Side-chain replacements in a minibinder against a DUF4426 protein

The binder covers a surface of strands, short helices and loops on a DUF4426 domain-containing protein from Gammaproteobacteria. It is an 81-residue helical minibinder that meets this surface mainly through its first two helices. All structures and outcomes here are computed predictions, and none is measured.

Target sequence: MQKHKFKHTLLSLALLLCSLTALATDKPNQTDFERYTVRHVIFNSTFILPEIARSYGIKRSKYESLINVSVSELGQSGGLAVKLSGTSRNLLQQQKVLEFIEIKEQGTTYYLAPIKISGEEILHLHLSVVPEGEQAPLEVKFSQKVYSD

Starting binder sequence: MPKPSLLDIIKFQEFLEAVIEYFEKHGLDVDIEEFRKFAKKVLEELNKSGAFKKFLKLYQNNEEEMIEFYVREFFKDLEEQ

Co-folded model of the target and the binder:
Amino acid sequence: MQKHKFKHTLLSLALLLCSLTALATDKPNQTDFERYTVRHVIFNSTFILPEIARSYGIKRSKYESLINVSVSELGQSGGLAVKLSGTSRNLLQQQKVLEFIEIKEQGTTYYLAPIKISGEEILHLHLSVVPEGEQAPLEVKFSQKVYSD
Amino acid sequence: MPKPSLLDIIKFQEFLEAVIEYFEKHGLDVDIEEFRKFAKKVLEELNKSGAFKKFLKLYQNNEEEMIEFYVREFFKDLEEQ
């Protein structure tokens, strides 16, 4: 009899922990949802080797950063094709729509968008992700300090 | 020698974000210009030597050890300037 009560208690705790993970993430460059992980990184476009930038039509400039976004199933690596949109807003409240290009490479799909920067800025990012077969978007909001090269 | 892909460069940037998180976690105050300068030096060396994919594989399998190694090399580079 005591073992059955103990098993129900452990199951209830496991369900609670699952709910908590759906509400928040500890990692600054990723957000975990119930079924998906959204990963993002921002870096200056001059980190892209010139030959590679030419191959993808990416502009290299000390005044442009790139945001990369990839979406996987929770607990997996890689990247799924999704419907992705987003905005960046600076401290002057100037909002720009992120113009993502889709890149497919060796079974991985990911997205890049340029962000124009001037000197040192704090950007507020808002991403909206709709994985295939889903109706409600996954919303990711974060702030990041960026630097011109 | 294998050339890095765009995905390889993006994964290197993810590694650099993990290094920044390590600095913040340990209360290390780092000059961003020196960090970026060293990062570009490492990127160029990995590209020139053909070791880019090997570096990323080592990181994937040994995350904390690779971050700590990188941090030690970064501070060593600062001392030599």
């Amino acid at each position: 009899m005591q073992k059955h009560k103990f098993k129900h208690t452990l199951l209830s705790l496991a369900l609670l922990l699952c709910s908590l993970t759906a509400l928040a993430t500890d990692k600054p460059n990723q957000t975990d949802f119930e079924r998906y992980t959204v990963r993002h990184v921002i870096f200056n476009s001059t980190f892209i080797l010139p030959e590679i930038a030419r191959s993808y039509g990416i502009k290299r400039s000390k005044y442009e950063s790139l945001i990369n976004v990839s979406v996987s199933e929770l607990g997996q690596s890689g990247g799924l094709a999704v419907k992705l949109s987003g905005t960046s807003r600076n401290l002057l409240q100037q909002q720009k729509v992120l113009e993502f290009i889709e890149i497919k490479e060796q079974g991985t799909t990911y997205y890049l968008a340029p962000i124009k920067i001037s000197g040192e800025e704090i950007l507020h990012l808002h991403l909206s992700v709709v994985p295939e077969g889903e109706q409600a978007p996954l919303e990711v909001k974060f702030s990041q300090k960026v630097y011109s090269d | 020698m294998p050339k890095p892909s765009l995905l390889d460069i993006i994964k290197f940037q993810e590694f650099l974000e993990a290094v920044i998180e390590y600095f913040e976690k340990h209360g290390l105050d780092v000059d961003i210009e020196e960090f970026r300068k060293f990062a570009k030096k490492v990127l160029e060396e990995l590209n020139k030597s053909g070791a880019f994919k090997k570096f990323l594989k080592l990181y994937q399998n040994n995350e904390e050890e690779m971050i700590e190694f990188y941090v030690r090399e970064f501070f060593k580079d600062l001392e030599e300037q």

Each step makes a pair of replacements in the current lead, initially the starting binder, and is compared with that lead. Replacements are always in the binder, and they are carried forward only where stated.

Step 1. I32V and A39Y alter helix 2, where the isoleucine touches target Y147 and the alanine touches target F47. The variant comes out far behind in the prediction. Both new residues keep those partners, but binder K40 loses contact with target F47. A tyrosine may be too bulky for the space beside that ring, although the shorter valine could also contribute.

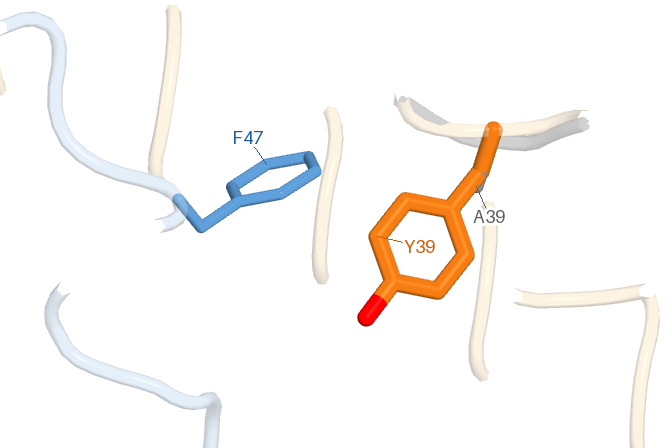
A39Y beside target F47, with the old side chain gray, the new one orange and the target's residues blue. Throughout, dashed lines are the polar contacts of just the one model drawn; some don't hold up in repeat predictions, and the text doesn't count them.

Step 2. I10Y and E17Q fall in helix 1. The isoleucine sits against target F43, N68 and Y110, while the glutamate only grazes target V41, I42 and Q144. This is a much poorer predicted binder. The pose shifts, Y10 meets target V41 and N68 but neither aromatic ring, and Q17 brushes target N29. The site probably suits a compact hydrophobic side chain better than a long ring.

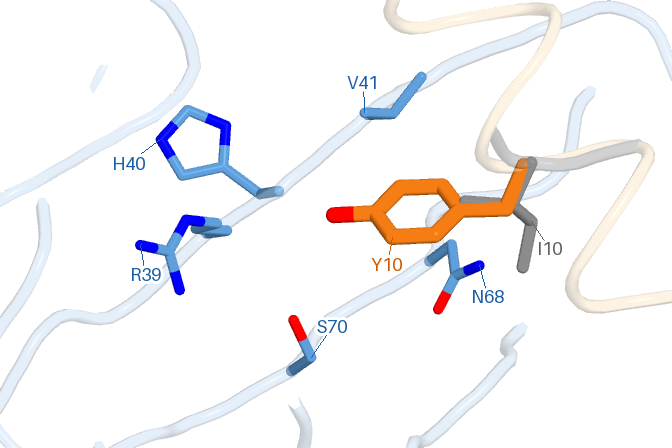
I10Y with target V41, N68 and S70, the old binder overlaid on the new pose.

Step 3. K3H replaces a loop lysine that forms a salt bridge with target E51, and E21G replaces a helix 1 glutamate resting on target P28. The prediction is essentially unchanged. H3 hardly reaches target E51 and G21 has no lasting contact, which suggests that both original interactions are dispensable.

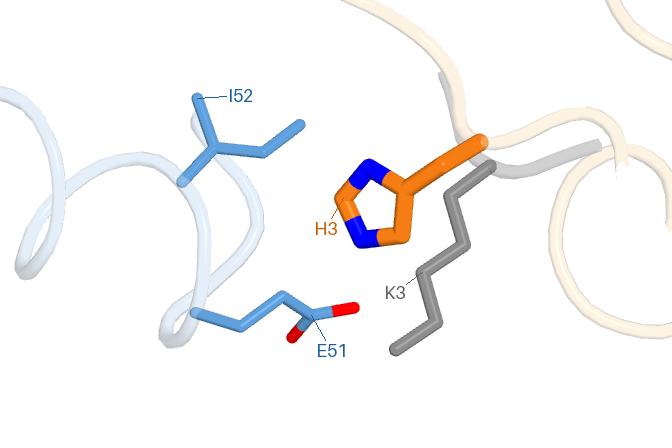
K3H near target E51 and I52.

Step 4. A39M and K40H change neighbours that both touch target F47. The lysine also makes a hydrogen bond to target T46 and a salt bridge to target D149. The variant is expected to be a weaker binder. In a shifted pose, M39 has no steady partner and H40 keeps only target F47. Histidine is shorter than lysine and usually uncharged, so the lost polar links are a plausible cause, alongside the added bulk at 39.

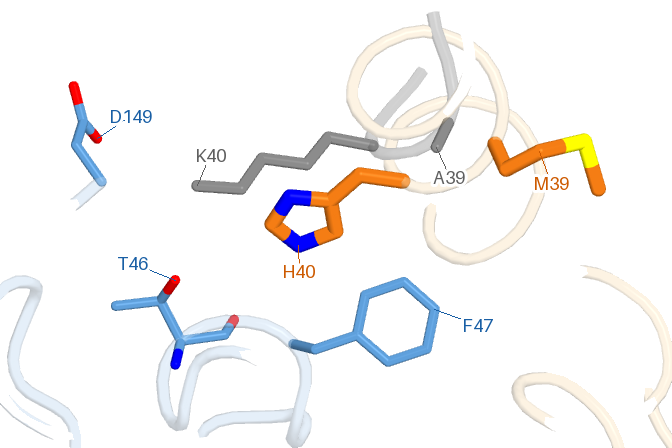
K40H and A39M with target T46, F47 and D149.

Step 5. S5Y replaces a loop serine hydrogen-bonded to target E105, and E14L replaces a helix 1 glutamate touching target V41. The variant comes out level in the prediction. Y5 lies along target E105 and Q106, and L14 stays on target V41. The backbones of binder L6 and L7 gain hydrogen bonds to target Y56 and E105, respectively, while binder K3 loses its salt bridge. Gains and losses may roughly cancel.

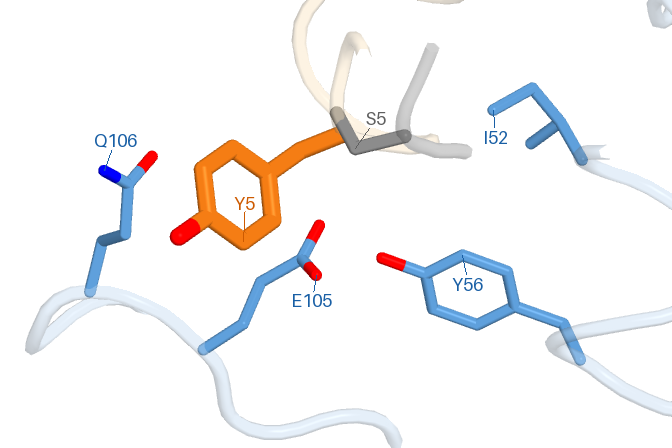
S5Y among target I52, Y56, E105 and Q106.

Step 6. I10R and E21Q act on the isoleucine that meets target F43, N68 and Y110 and the glutamate beside target P28. Predicted binding is much weaker. R10 reaches target V41 and N68 and hydrogen-bonds to target S70, but leaves both aromatic rings. The pose moves, and binder I9 loses target I48 and L49. Since position 21 accepts glycine in step 3, the long, charged arginine is the likelier cause.

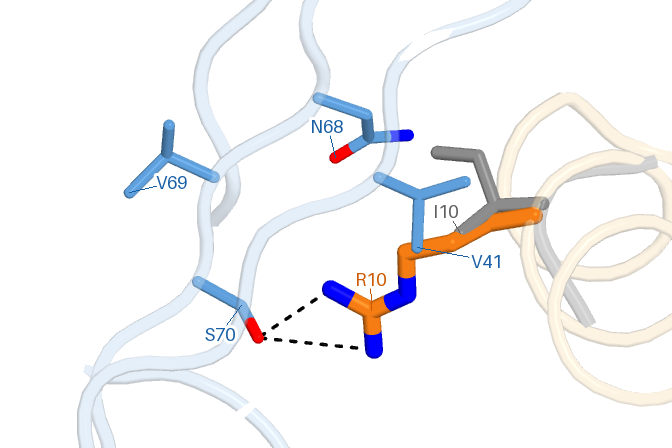
I10R with target V41, N68 and S70, the old binder overlaid on the new pose.

Step 7. E44F and N47A lie in helix 2, where the glutamate has no steady target contact and the asparagine touches target L49. The variant comes out ahead in the prediction. F44 and A47 both rest against target L49, and binder K40 settles closer to target T46. Surrounding a leucine with nonpolar groups plausibly buries it better, though the credit cannot be divided. Both replacements enter the current lead.

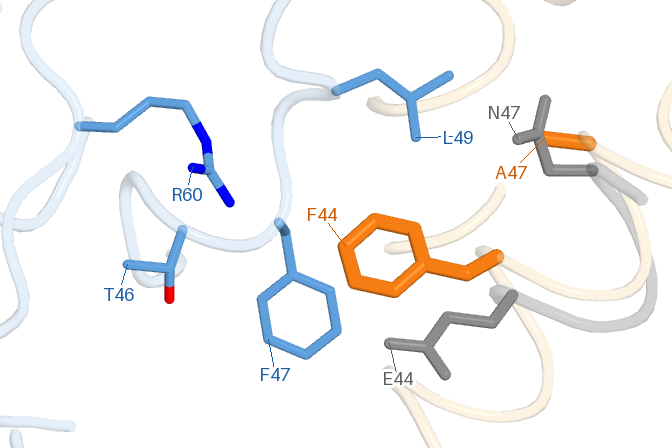
N47A and E44F with target T46, F47 and L49.

Step 8. Q13P replaces a helix 1 glutamine lying against target F43 and F47, and L43V shortens a helix 2 leucine that now touches target L49. The result is a far poorer predicted binder. P13 keeps both rings and adds target V41, while V43 turns to target F47. The contacts do not explain the loss, but proline lacks the backbone NH that a helix needs and may strain helix 1.

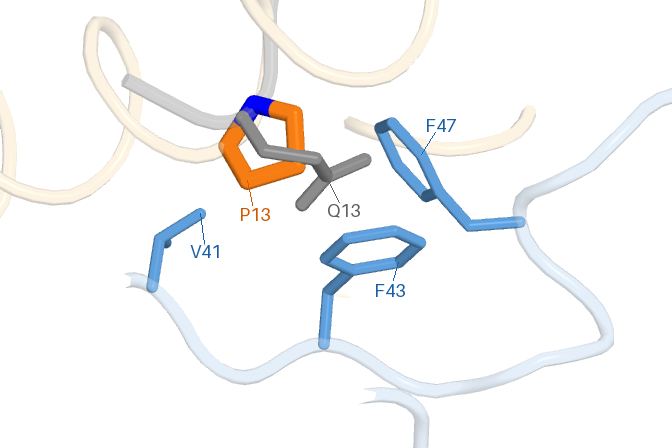
Q13P with target V41, F43 and F47.

Step 9. Q13N shortens the same glutamine, and R36M replaces a helix 2 arginine. In the current lead, that arginine touches target Y147, forms a salt bridge with target D149, and hydrogen-bonds to target N44 and the backbone of target Y147 and S148. The variant is expected to bind about as well. N13 keeps only target F43, M36 moves against target F47, and binder E17 gains a hydrogen bond to target Q144. These new contacts may offset the lost polar network.

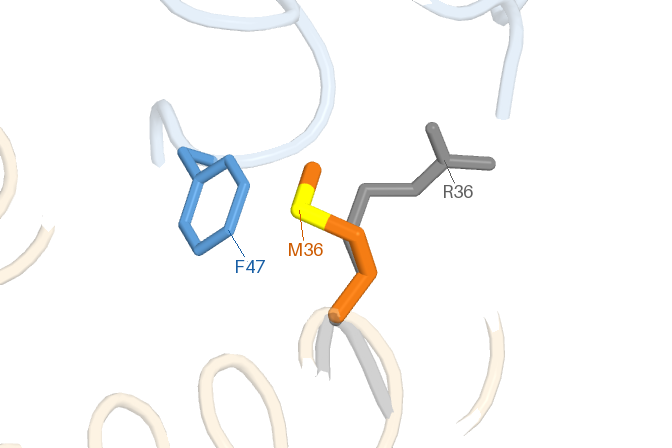
R36M beside target F47, the old binder overlaid on the new pose.

Step 10. L6F is paired with Q13K. The leucine nestles among target I48, I52, Y56, Y110 and L112, and the glutamine lies on target F43 and F47. The variant falls far behind in the prediction. No reliable pose emerges, so its contacts cannot be read. A larger ring in the leucine's pocket or a charge over the target's phenylalanines could each be responsible.

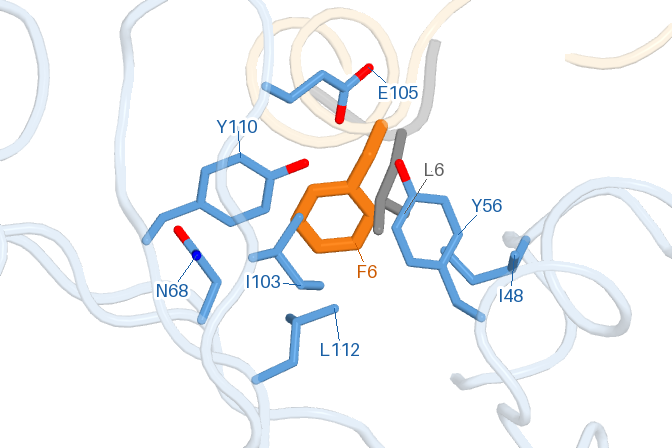
L6F among target I48, Y56, Y110 and L112, the variant overlaid on the earlier design's pose.

Step 11. I9W and F44W bring tryptophan to an isoleucine touching target I48 and L49 and a phenylalanine touching target L49. This is expected to be a much weaker binder. W44 keeps its partner, while W9 spreads over target F43, F47 and I48 and hydrogen-bonds to the backbone of target F47. Binder L6 loses target I48 and L112, so the extra bulk may be prying it from its pocket.

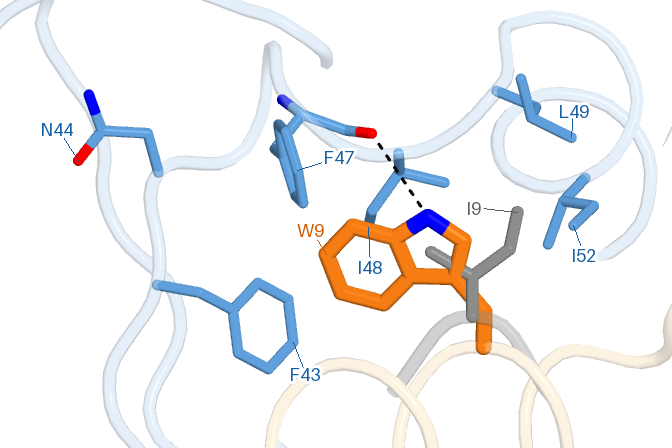
I9W with target F43, F47, I48 and L49, the old binder overlaid on the new pose.

Step 12. L6F again replaces the leucine held among target I48, I52, Y56, Y110 and L112, this time with F44V at the contact with target L49. The variant is a much poorer predicted binder. F6 gains target N68 and I103 but leaves Y56, and V44 has no steady partner. Binder I9 loses target I48, and binder I10 loses target Y110. The ring may unseat its neighbours, while valine seems too short to reach target L49.

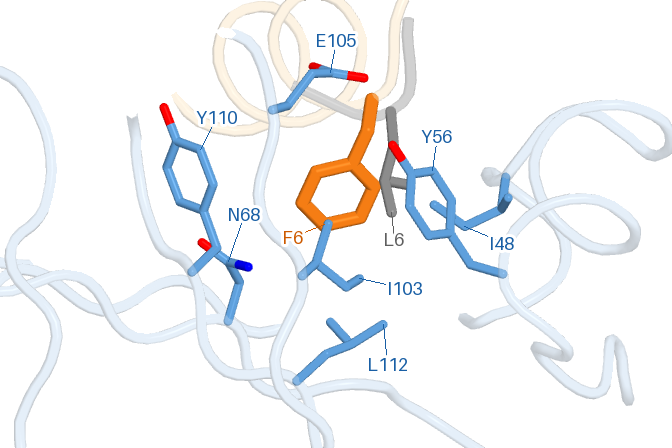
L6F among target I48, Y56, N68, I103, Y110 and L112.

Step 13. I32V trims the isoleucine on target Y147, and F44E returns the phenylalanine on target L49 to its original glutamate. The variant comes out behind in the prediction. V32 keeps its partner, but E44 makes no steady contact and binder A47 also loses target L49. This fits a need for a large nonpolar residue at 44, although I32V, also present in step 1, may share the cost.

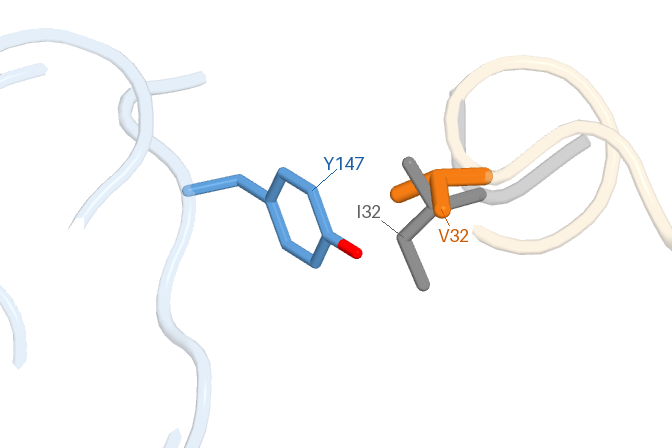
I32V beside target Y147.

Step 14. K40I replaces the lysine that engages target T46, F47 and D149, and L43E replaces the leucine on target L49. Weaker binding is expected. I40 and E43 each touch only target F47, and binder A47 loses target L49. Isoleucine cannot supply the hydrogen bond or salt bridge, and glutamate is probably a poor partner for this nonpolar patch.

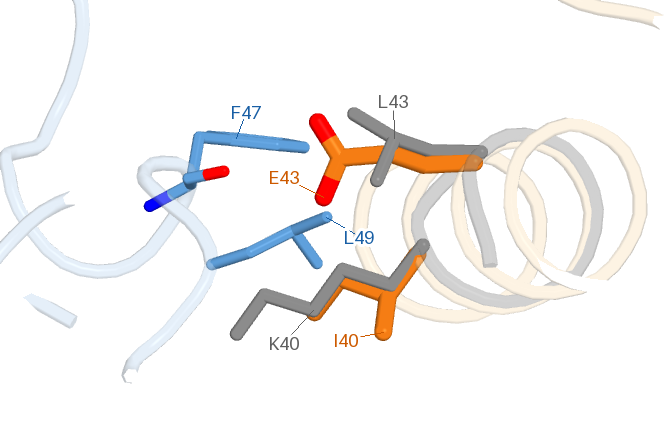
K40I and L43E with target F47 and L49, the old binder overlaid on the new pose.

Step 15. A39L and K40V replace the alanine against target F47 and the lysine linked to target T46 and D149. The prediction puts the variant far behind. It has no dependable pose from which to read contacts. Crowding at 39 together with the missing amine at 40 is a reasonable guess at the cause.

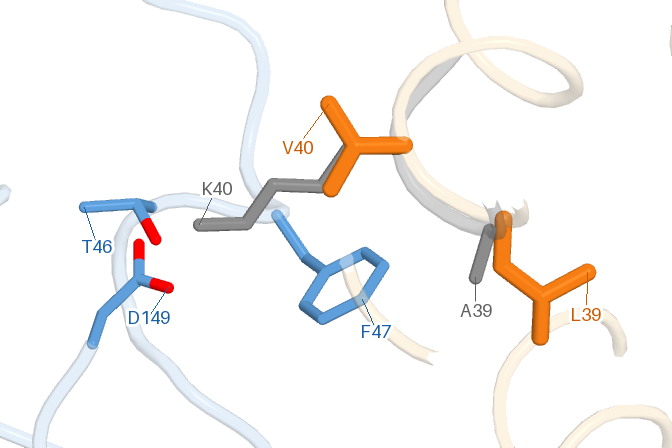
K40V and A39L with target T46, F47 and D149, the variant overlaid on the earlier design's pose.

Step 16. A39I and K40Q change the same pair, which lies against target F47 and reaches T46 and D149 through the lysine. The variant is expected to be a far weaker binder. Again the pose is unresolved. Glutamine can donate a hydrogen bond but carries no charge, and it evidently does not suffice next to a bulky, branched residue at 39.

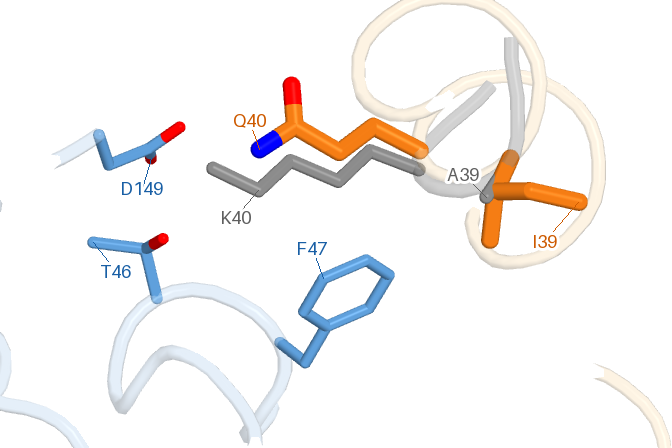
K40Q and A39I with target T46, F47 and D149, the variant overlaid on the earlier design's pose.

Step 17. Q13M replaces the glutamine on target F43 and F47, and E24K reverses the charge of a helix 1 residue with no steady target contact. This is a better predicted binder. M13 keeps both rings and extends to target V41, binder L43 regains target F47, and K24 stays clear of the target. Methionine is flexible, nonpolar and comfortable in a helix, which probably suits this patch, though an indirect effect of K24 is possible. Both replacements join the current lead.

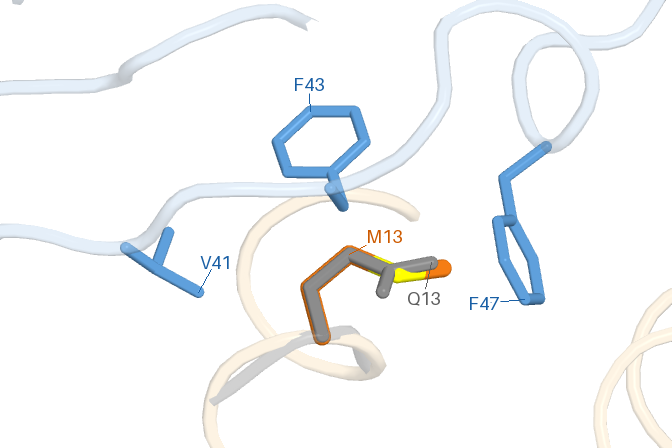
Q13M with target V41, F43 and F47, the old binder overlaid on the new pose.

Step 18. I10Y replaces the isoleucine on target F43, N68 and Y110, and E63N alters a helix 4 residue with no lasting target contact. The variant comes out far behind in the prediction. Y10 meets target V41 and N68 and hydrogen-bonds to target S70, while N63 just brushes target L23. The pose shifts, and binder M13, E14 and E17 all lose target V41. As in step 2, tyrosine appears to displace the helix.

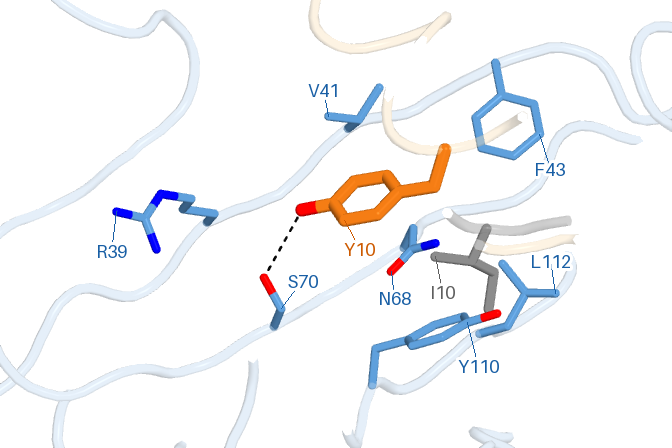
I10Y with target V41, F43, N68, S70 and Y110.

Step 19. E21D shortens the glutamate on target P28, and R36Y replaces the arginine, now hydrogen-bonded to the backbone of target S148. Predicted binding stays about the same. D21 keeps its partner and Y36 lies against target F47 and Y147, while binder M13 loses target V41 and binder L43 loses target F47. As in step 9, position 36 seems able to trade polar bonds for nonpolar contact.

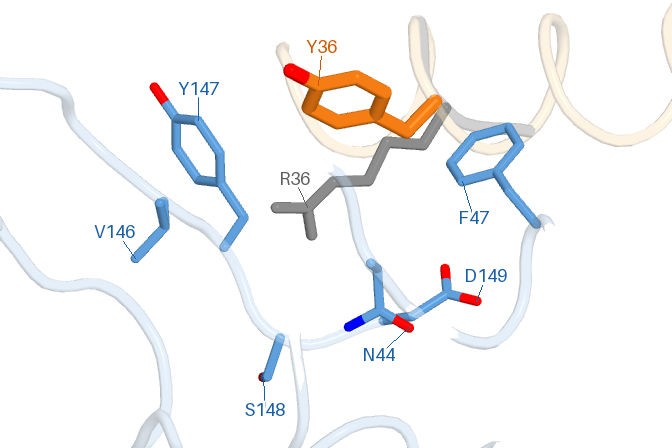
R36Y with target F47, Y147, S148 and D149.

The best design overall is the lead from step 17, carrying Q13M, E24K, E44F and N47A. It is a far better predicted binder than the start, and its interface is modelled with confidence.

Final binder sequence: MPKPSLLDIIKFMEFLEAVIEYFKKHGLDVDIEEFRKFAKKVLFELAKSGAFKKFLKLYQNNEEEMIEFYVREFFKDLEEQ

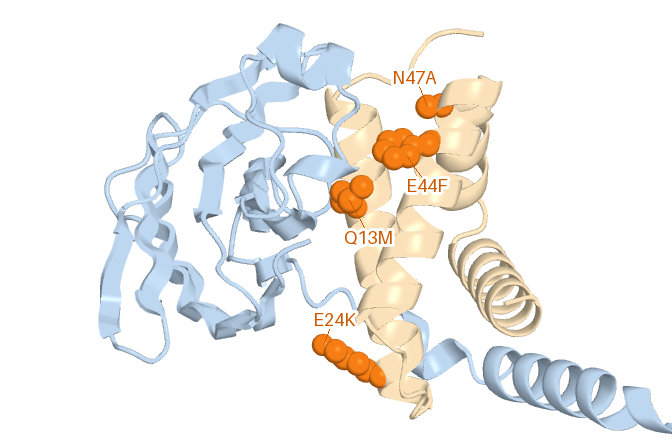
The whole final complex, with the target pale blue, the binder pale orange and the side chains that differ from the start as orange spheres.

Because the replacements come in pairs, preferences at single positions remain inferences. The predictions favor a closely fitted, aliphatic face on helix 1: binder L6 among target I52, Y56 and Y110, binder I9 on target I48 and L49, and binder I10 against target F43, N68 and Y110. At binder position 13 they favor a flexible nonpolar side chain, such as methionine, spanning target V41, F43 and F47.

On helix 2, the predictions favor a small residue at 39 beside target F47, and a lysine at 40 that touches the same ring while reaching target T46 and D149. Target L49 is best covered by nonpolar residues, here binder L43, F44 and A47. Binder positions 3, 5, 14, 21 and 36 appear more tolerant.

The changes to avoid, on these predictions, are aromatic rings at binder positions 6, 9 and 10, arginine at 10, proline or lysine at 13, added bulk at 39, loss of the lysine at 40, and shorter or acidic residues at 43 and 44. The modelled gains come from adding nonpolar cover around the existing core while leaving its fit intact.